The starting design is a nanobody that sits against helices and a loop of a DjlA co-chaperone N-terminal domain-containing protein from the Bacteroidota/Chlorobiota group. All structures and changes in binding described here come from a computer model's assessment of predicted interfaces, not from experiments.

Target sequence: MKTEAFQNLLLKSAISVMACDGSIDDSEIAEIRNMADNEIYFMGFDIEKPFEETLGYIKENGKNAINEYLNELNQHQLNSKQELLLIEVLIRTIESDNKIEDSEIKFLQMVKSKLSVSEETIITQFPQQMKYLIDFHNYGLHEEFTDEIEFTSDN

Starting nanobody: QVQLVESGGGSVQAGGSLRLSCAASGSISSLNIVGWFRQAPGKEREGVAALRVREGFTYYANSVKGRFTVSLDNAKNTVYLQMNSLKPEDTALYYCAANVKWGSRRRFFRDADYWGQGTQVTVSA

Modelled complex:
Amino acid sequence: MKTEAFQNLLLKSAISVMACDGSIDDSEIAEIRNMADNEIYFMGFDIEKPFEETLGYIKENGKNAINEYLNELNQHQLNSKQELLLIEVLIRTIESDNKIEDSEIKFLQMVKSKLSVSEETIITQFPQQMKYLIDFHNYGLHEEFTDEIEFTSDN
Amino acid sequence: QVQLVESGGGSVQAGGSLRLSCAASGSISSLNIVGWFRQAPGKEREGVAALRVREGFTYYANSVKGRFTVSLDNAKNTVYLQMNSLKPEDTALYYCAANVKWGSRRRFFRDADYWGQGTQVTVSA
């Protein structure tokens, strides 16, 4: 996958994990922008237009947008290094506010199930996050994001 | 405990080329990210190019894309910045910087773990 297309995928991933509980507020938006400004992931990539487009799509389509993201992820030809970097971005996003929500863990496990890299390889790369990277509840077996959190469109 | 030493700076005419080197005193394979920053007088320090050591991903500021190339020589424990088609606005003190591992609280563009002392690049019109 080309660098710009992959950076757009990483941005979609970060926004989707933040939005998977049914809303995304200004503080969460600021956290993603802060990660973009201070981390290497988006160097040389203008996030403004893709950010607005992704956020708007999620606000209009709710959990359907989350499920579409998961289906699109399954269609990409990512190598193992790209898959591990995608997991790293998700971890950074989930940990950005020091609150790890159950919906974010569910999303992460579903993303992992779409990747070719093994859970063992992921744990080896991120050993300090083992307690939420191990899929104790088999969230990765779900075909779609079916958490019963109601998504609101007024955010 | 890694020491980074830059070299290869100098003066060049616009349109010219220079190659900067960043030699690491420890094993470069123990680093996560190595990259180049620059600071012109009176301006904020800005990221120029970076490389993720294990993955091999490279990143560039928009102002240098297509002109600069970052690369790694593991055998020489050295990261390079090849700078082509240089412009007067590329004039700056160039720094090498590195992070040791993922999970550091130091975000690369805010506060990298290790810094070199810098090498001057001057591009005349």

Numbering runs sequentially along each chain, with no antibody scheme. The binder's Ile33, Ala50, Tyr59 and Phe109 gather around Ile40 in the target's loop, and its framework residues Asn62 and Lys65 meet target Gly44. On the helices, binder Arg52 forms a salt bridge with Glu88, while binder Phe57 and Trp102 supply aromatic contacts.

## Round 1: Trp102→Tyr

In the binder's CDR3, Trp102 hydrogen-bonds to target Glu88 and lies against Ile91, Arg92, Phe126 and Gln129. With tyrosine here, the design underperforms in silico. The smaller ring keeps Glu88, Arg92 and Phe126 but loses the hydrogen bond and the other contacts, which may be the cost in this setting.

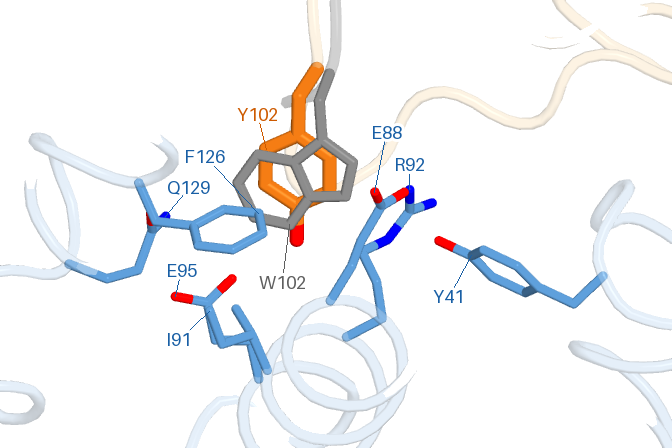
Trp102→Tyr near target Glu88, Ile91 and Arg92, with the old side chain gray, the new one orange and target residues blue. Here and below, any dashes link polar atoms that lie close in one sampled model; only those that persist from model to model count as bonds in the text.

## Round 2: Arg107→Lys

Arg107, also in CDR3, rests against target Asn38. Substituting lysine is predicted to be deleterious. It keeps both the positive charge and the Asn38 contact, so the contacts do not explain the decline.

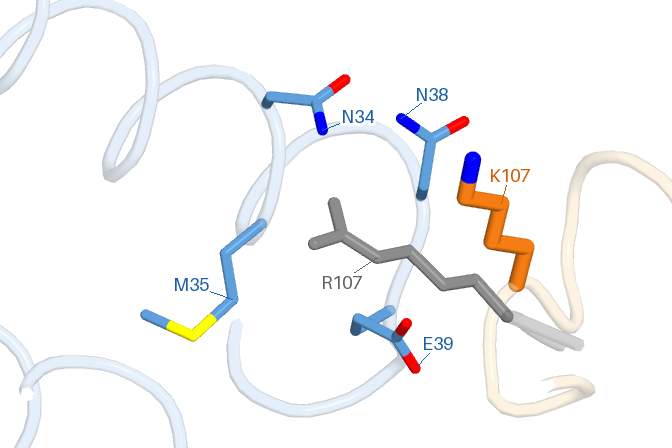
Arg107→Lys beside target Asn38 and Glu39.

## Round 3: Phe109→His

CDR3's Phe109 touches target Asn38, Glu39, Ile40 and Met43, and its backbone hydrogen-bonds to that of Asn38. The histidine variant comes out far behind in the prediction, and the model cannot place it reliably. A polar ring probably suits the greasy side chains of Ile40 and Met43 poorly.

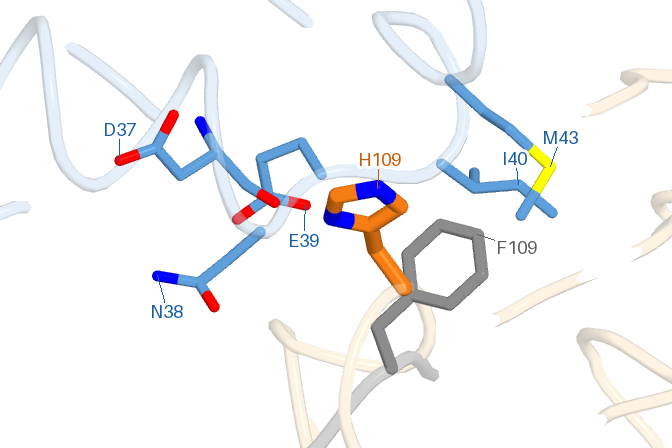
Phe109→His with target Asn38, Ile40 and Met43.

## Round 4: Phe109→Tyr

The same phenylalanine, lying along target Asn38 to Ile40 and Met43, now gains a hydroxyl. By the model, this design is much less likely to bind. Its placement is again uncertain, suggesting little tolerance here for added polarity or length.

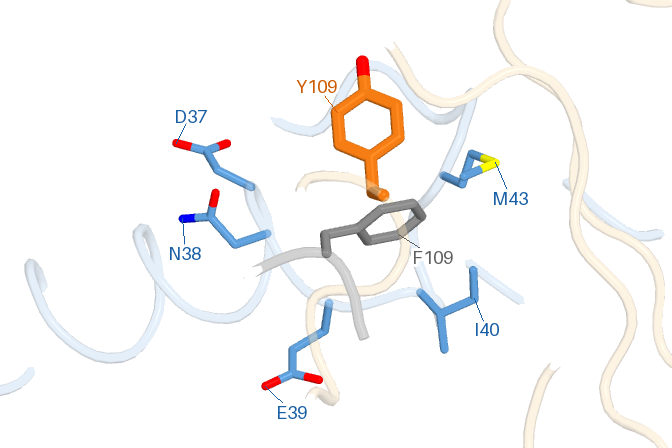
Phe109→Tyr with target Asn38, Ile40 and Met43.

## Round 5: Phe109→Leu

Next, the ring that touches target Ile40 and Met43 gives way to a branched aliphatic side chain. The change is predicted to be beneficial and is carried into the running best.

Leu109 preserves all of phenylalanine's contacts, including the backbone hydrogen bond. Binder Arg52 and Phe108 now reach Ile40 too, and Arg107 forms a salt bridge with target Glu31. A compact, nonpolar residue plausibly lets its neighbours settle closer.

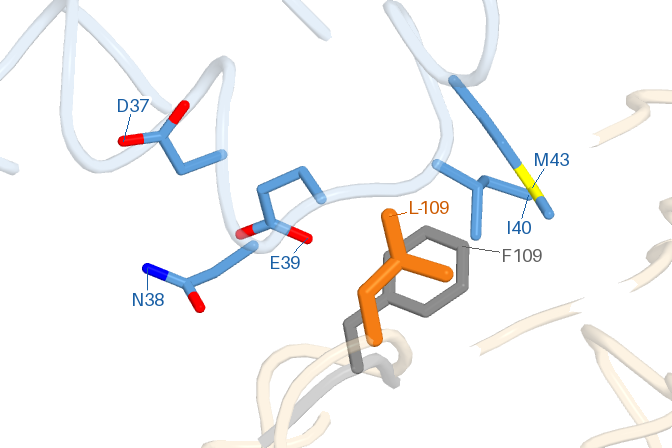
Phe109→Leu with target Asn38, Ile40 and Met43.

## Round 6: Tyr59→Val and Ser104→Ala

Tyr59 in CDR2 covers target Ile40, Tyr41 and Met43, while Ser104 in CDR3 only grazes Arg92. Together, the changes outperform the running best in silico, and both are kept.

Val59 retains Ile40 and Met43, and Ala104 has no lasting target contact. Binder Phe57 shifts from Lys81 and Gln82 to Thr3 and Phe6, and Glu55 picks up target Leu85 as Arg52 loses it. Valine may free Phe57 to find a more hydrophobic seat, but neither change is tested alone.

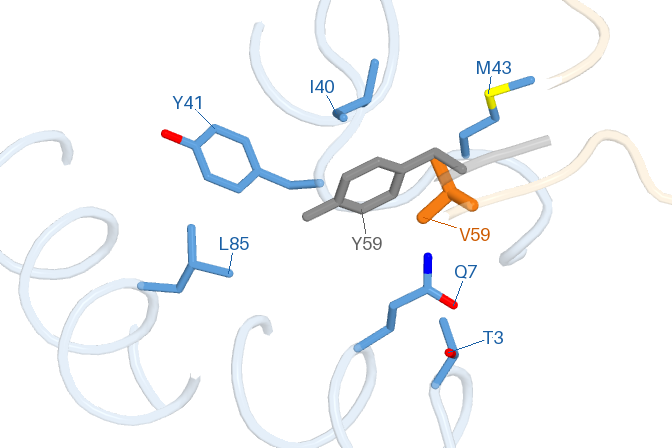
Tyr59→Val near target Ile40, Tyr41 and Met43.

## Round 7: Glu55→Thr and Phe57→Ser

In CDR2, Glu55 touches target Lys81 and Leu85 and hydrogen-bonds to Gln125, although it sits near the like-charged Glu88. Phe57 meets Thr3, Phe6, Tyr41 and Leu85. The pair is predicted to be strongly deleterious, with no dependable binding arrangement. Shortening both side chains probably strips away too much contact, though their shares cannot be separated.

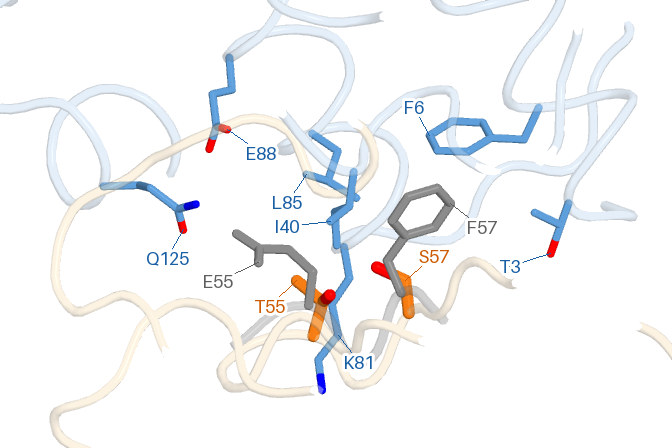
Phe57→Ser and Glu55→Thr laid onto the earlier design's pose, near target Phe6, Leu85 and Gln125.

## Round 8: Arg107→Gly

Binder Arg107, which at this stage leans on target Asn38, loses its side chain entirely. The variant comes out ahead in the prediction and becomes the running best.

Gly107 merely brushes Asn38 and Glu39, but binder Arg110 takes up contact with Asn38, and Arg52 regains Leu85. Since lysine fared poorly here, the benefit may come from backbone freedom or reduced bulk.

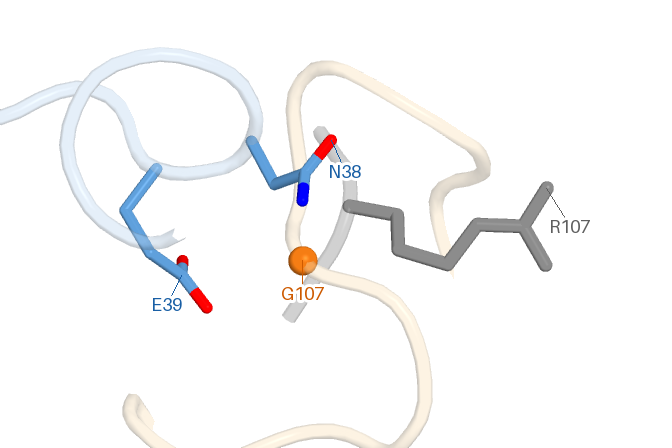
Arg107→Gly beside target Asn38 and Glu39.

## Round 9: Glu55→Thr and Trp102→Tyr

Binder Glu55 spans target Lys81, Leu85 and Gln125. Trp102 now lies against Glu88 and Arg92, with a backbone hydrogen bond to the latter. With both replaced, the design underperforms by a wide margin in silico.

Thr55 keeps only Lys81, and Tyr102 has no stable contact. Binder Arg52 loses Ile40 and Leu85, although Arg54 bonds to the backbone of Gln125. The grip on the helices appears to loosen at several points.

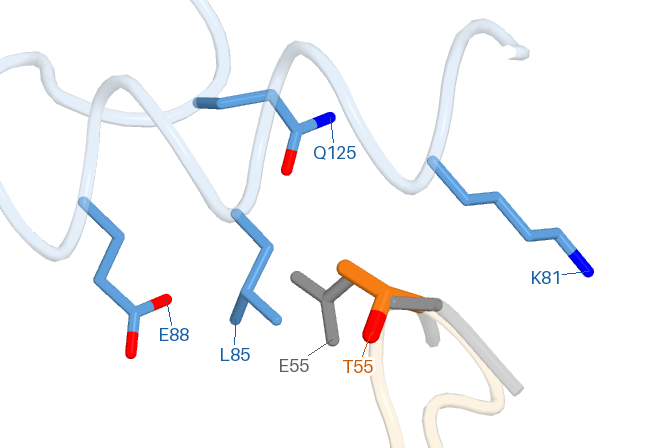
Glu55→Thr near target Lys81, Leu85, Glu88 and Gln125.

## Round 10: Glu55→Tyr

Glu55, bonded to target Gln125 and close to Glu88, is exchanged for an uncharged aromatic residue. The change is predicted to be neutral, so glutamate stays.

Tyr55 hydrogen-bonds to both Glu88 and Gln125 and touches Leu84 and Leu85. Binder Trp102 gains Ile91 and Gln129, but Arg52 loses Ile40 and Leu85, and Phe57 trades Thr3 for Tyr41. Gains and losses seem to cancel, even with the charge repulsion gone.

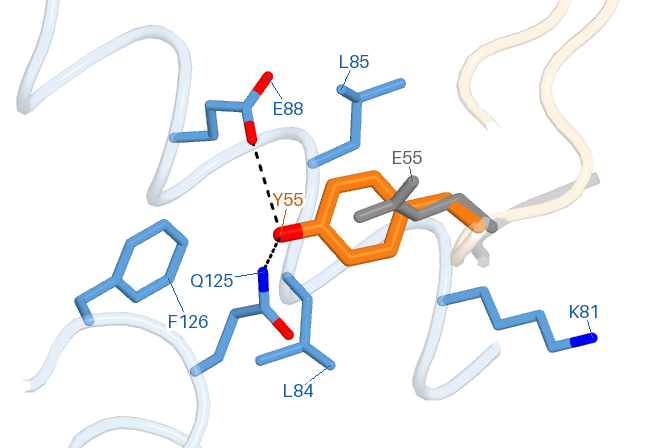
Glu55→Tyr near target Leu84, Leu85, Glu88 and Gln125.

## Round 11: Phe57→Ile

The binder's Phe57 nestles against target Thr3, Phe6 and Leu85. Isoleucine leaves the design far less likely to bind, by the model, which finds no trustworthy pose. Hydrophobicity alone seems insufficient, and the site may need a flat ring's shape and reach.

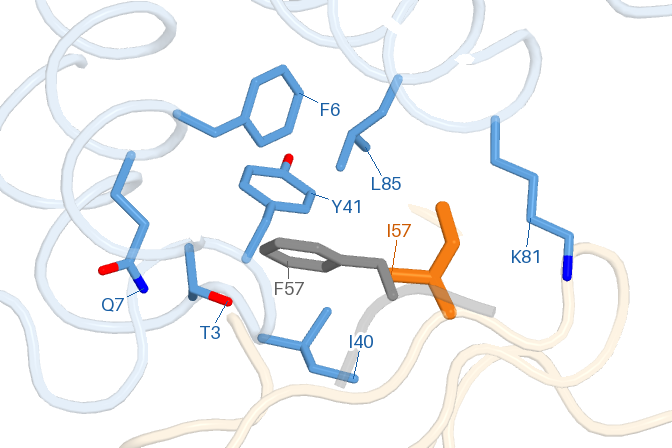
Phe57→Ile near target Thr3, Phe6 and Leu85.

## Round 12: Phe57→Trp and Phe108→Arg

Phe57 sits on that same patch, while Phe108 in CDR3 touches target Ile40 and shares a backbone hydrogen bond with Asn38. This combination falls far behind in the prediction.

Trp57 keeps the old contacts and adds Gln7 and Tyr41. Arg108 touches only Asn38, without the hydrogen bond, and binder Leu109 loses its packing against Asn38, Glu39 and Met43. That points toward arginine unsettling CDR3, although tryptophan could contribute.

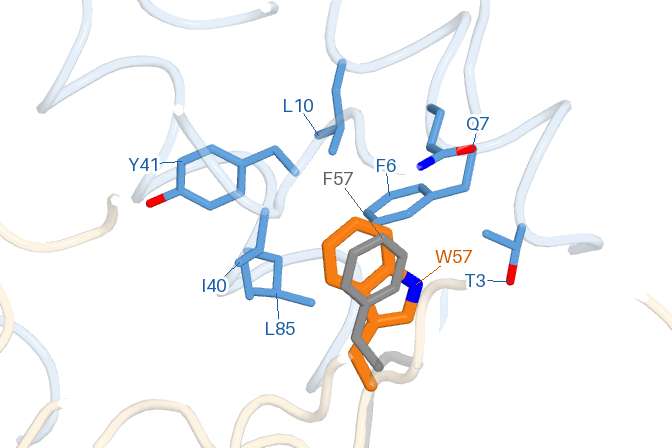
Phe57→Trp near target Thr3, Phe6, Gln7, Tyr41 and Leu85.

## Round 13: Trp102→Met and Phe108→Tyr

Both changes lie in CDR3, where Trp102 meets target Glu88 and Arg92, and Phe108 meets Asn38 and Ile40. The model predicts a strongly deleterious effect and cannot settle on a pose. Losing the ring at 102, adding a hydroxyl near Ile40, or both could be responsible.

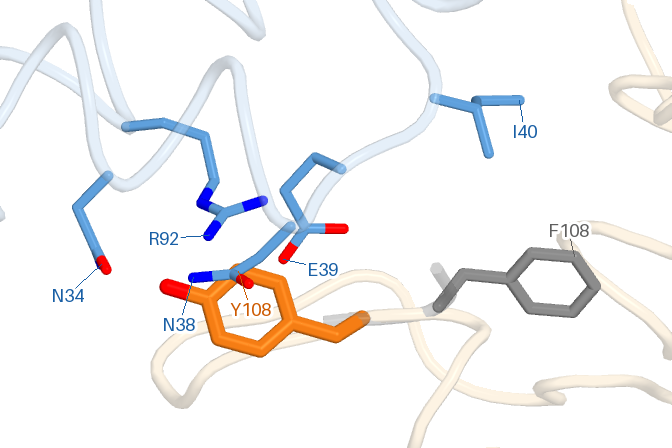
Phe108→Tyr laid onto the earlier design's pose, near target Asn38 and Ile40.

## Round 14: Trp102→Tyr

This change returns on its own, now that binder Trp102 touches just Glu88 and Arg92. The variant finishes about level in the prediction, and tryptophan is retained.

Tyr102 contacts only Arg92. Tryptophan has fewer contacts to lose than in round 1, which may explain the different result. It also suggests that round 9's large drop came from Thr55, alone or in combination with Tyr102.

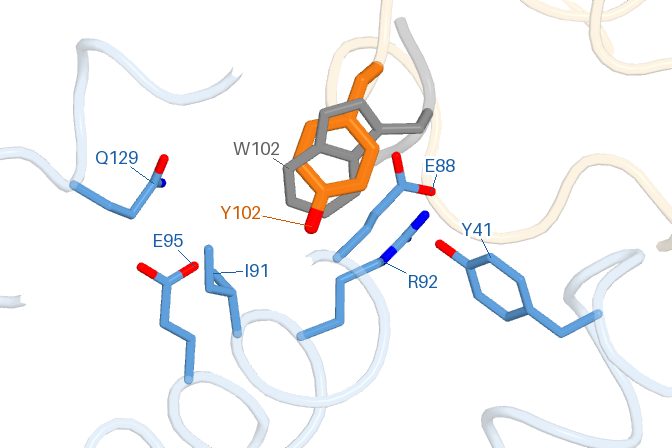
Trp102→Tyr near target Glu88 and Arg92.

## Round 15: Ala50→Leu

Ala50, at the base of CDR2, sits against target Ile40. The leucine variant underperforms in silico. Leu50 adds Met43 and binder Arg110 gains a hydrogen bond to Asn38, but Phe108 loses Ile40 and Arg52 loses Leu85. The extra bulk probably crowds an already well-filled space.

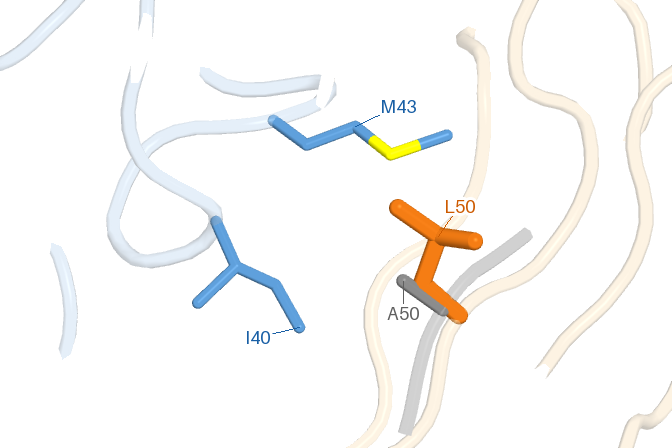
Ala50→Leu with target Ile40 and Met43.

## Round 16: Glu55→Asp and Val59→Tyr

Binder Glu55 reaches target Lys81, Leu85 and Gln125, and Val59 touches Ile40 and Met43. Changing both makes the design less likely to bind, by the model.

Asp55 holds only Lys81, with a backbone hydrogen bond, and binder Arg52 loses Leu85. Tyr59 recovers Tyr41, while Phe57 moves from Thr3 and Phe6 back to Lys81 and Gln82. This reversal of round 6 suggests that bulk at 59 steers Phe57, though the shorter Asp55 may also be costly.

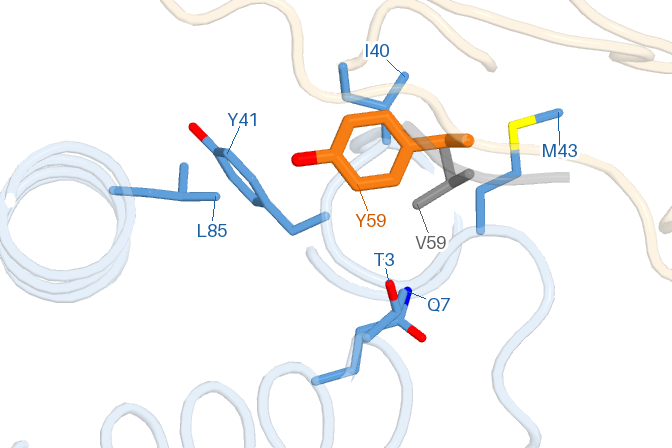
Val59→Tyr near target Ile40, Tyr41 and Met43.

## What the target wants

The best design overall is that of round 8, carrying Tyr59→Val, Ser104→Ala, Arg107→Gly and Phe109→Leu. It comes out far ahead of the start in the prediction, with a confidently modelled interface.

Final nanobody: QVQLVESGGGSVQAGGSLRLSCAASGSISSLNIVGWFRQAPGKEREGVAALRVREGFTVYANSVKGRFTVSLDNAKNTVYLQMNSLKPEDTALYYCAANVKWGARRGFLRDADYWGQGTQVTVSA

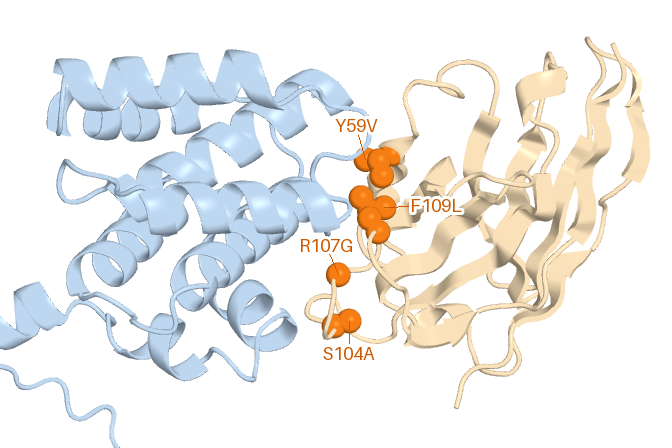
The final complex, with the target pale blue, the binder pale orange and side chains that differ from the start as orange spheres.

Around target Ile40 and Met43, the predictions favor a snug, nonpolar cluster of binder residues: Ile33, Ala50, Val59, Phe108 and Leu109. The backbones of 108 and 109 hydrogen-bond to Asn38, and glycine is preferred at 107.

On the helices, they favor binder Phe57 against Thr3, Phe6 and Leu85, with a long side chain at 55, glutamate or tyrosine, reaching Gln125. An aromatic residue at 102 suits target Arg92, with tryptophan the safer choice. Binder Arg52 pairs with Glu88 and Lys65 bonds to the backbone of Gly44, though neither is varied.

The predictions disfavor polar rings at 109, extra bulk at 50, lysine at 107 and isoleucine at 57. Shortening 55 or replacing Phe108 also looks risky, although that evidence comes only from paired changes.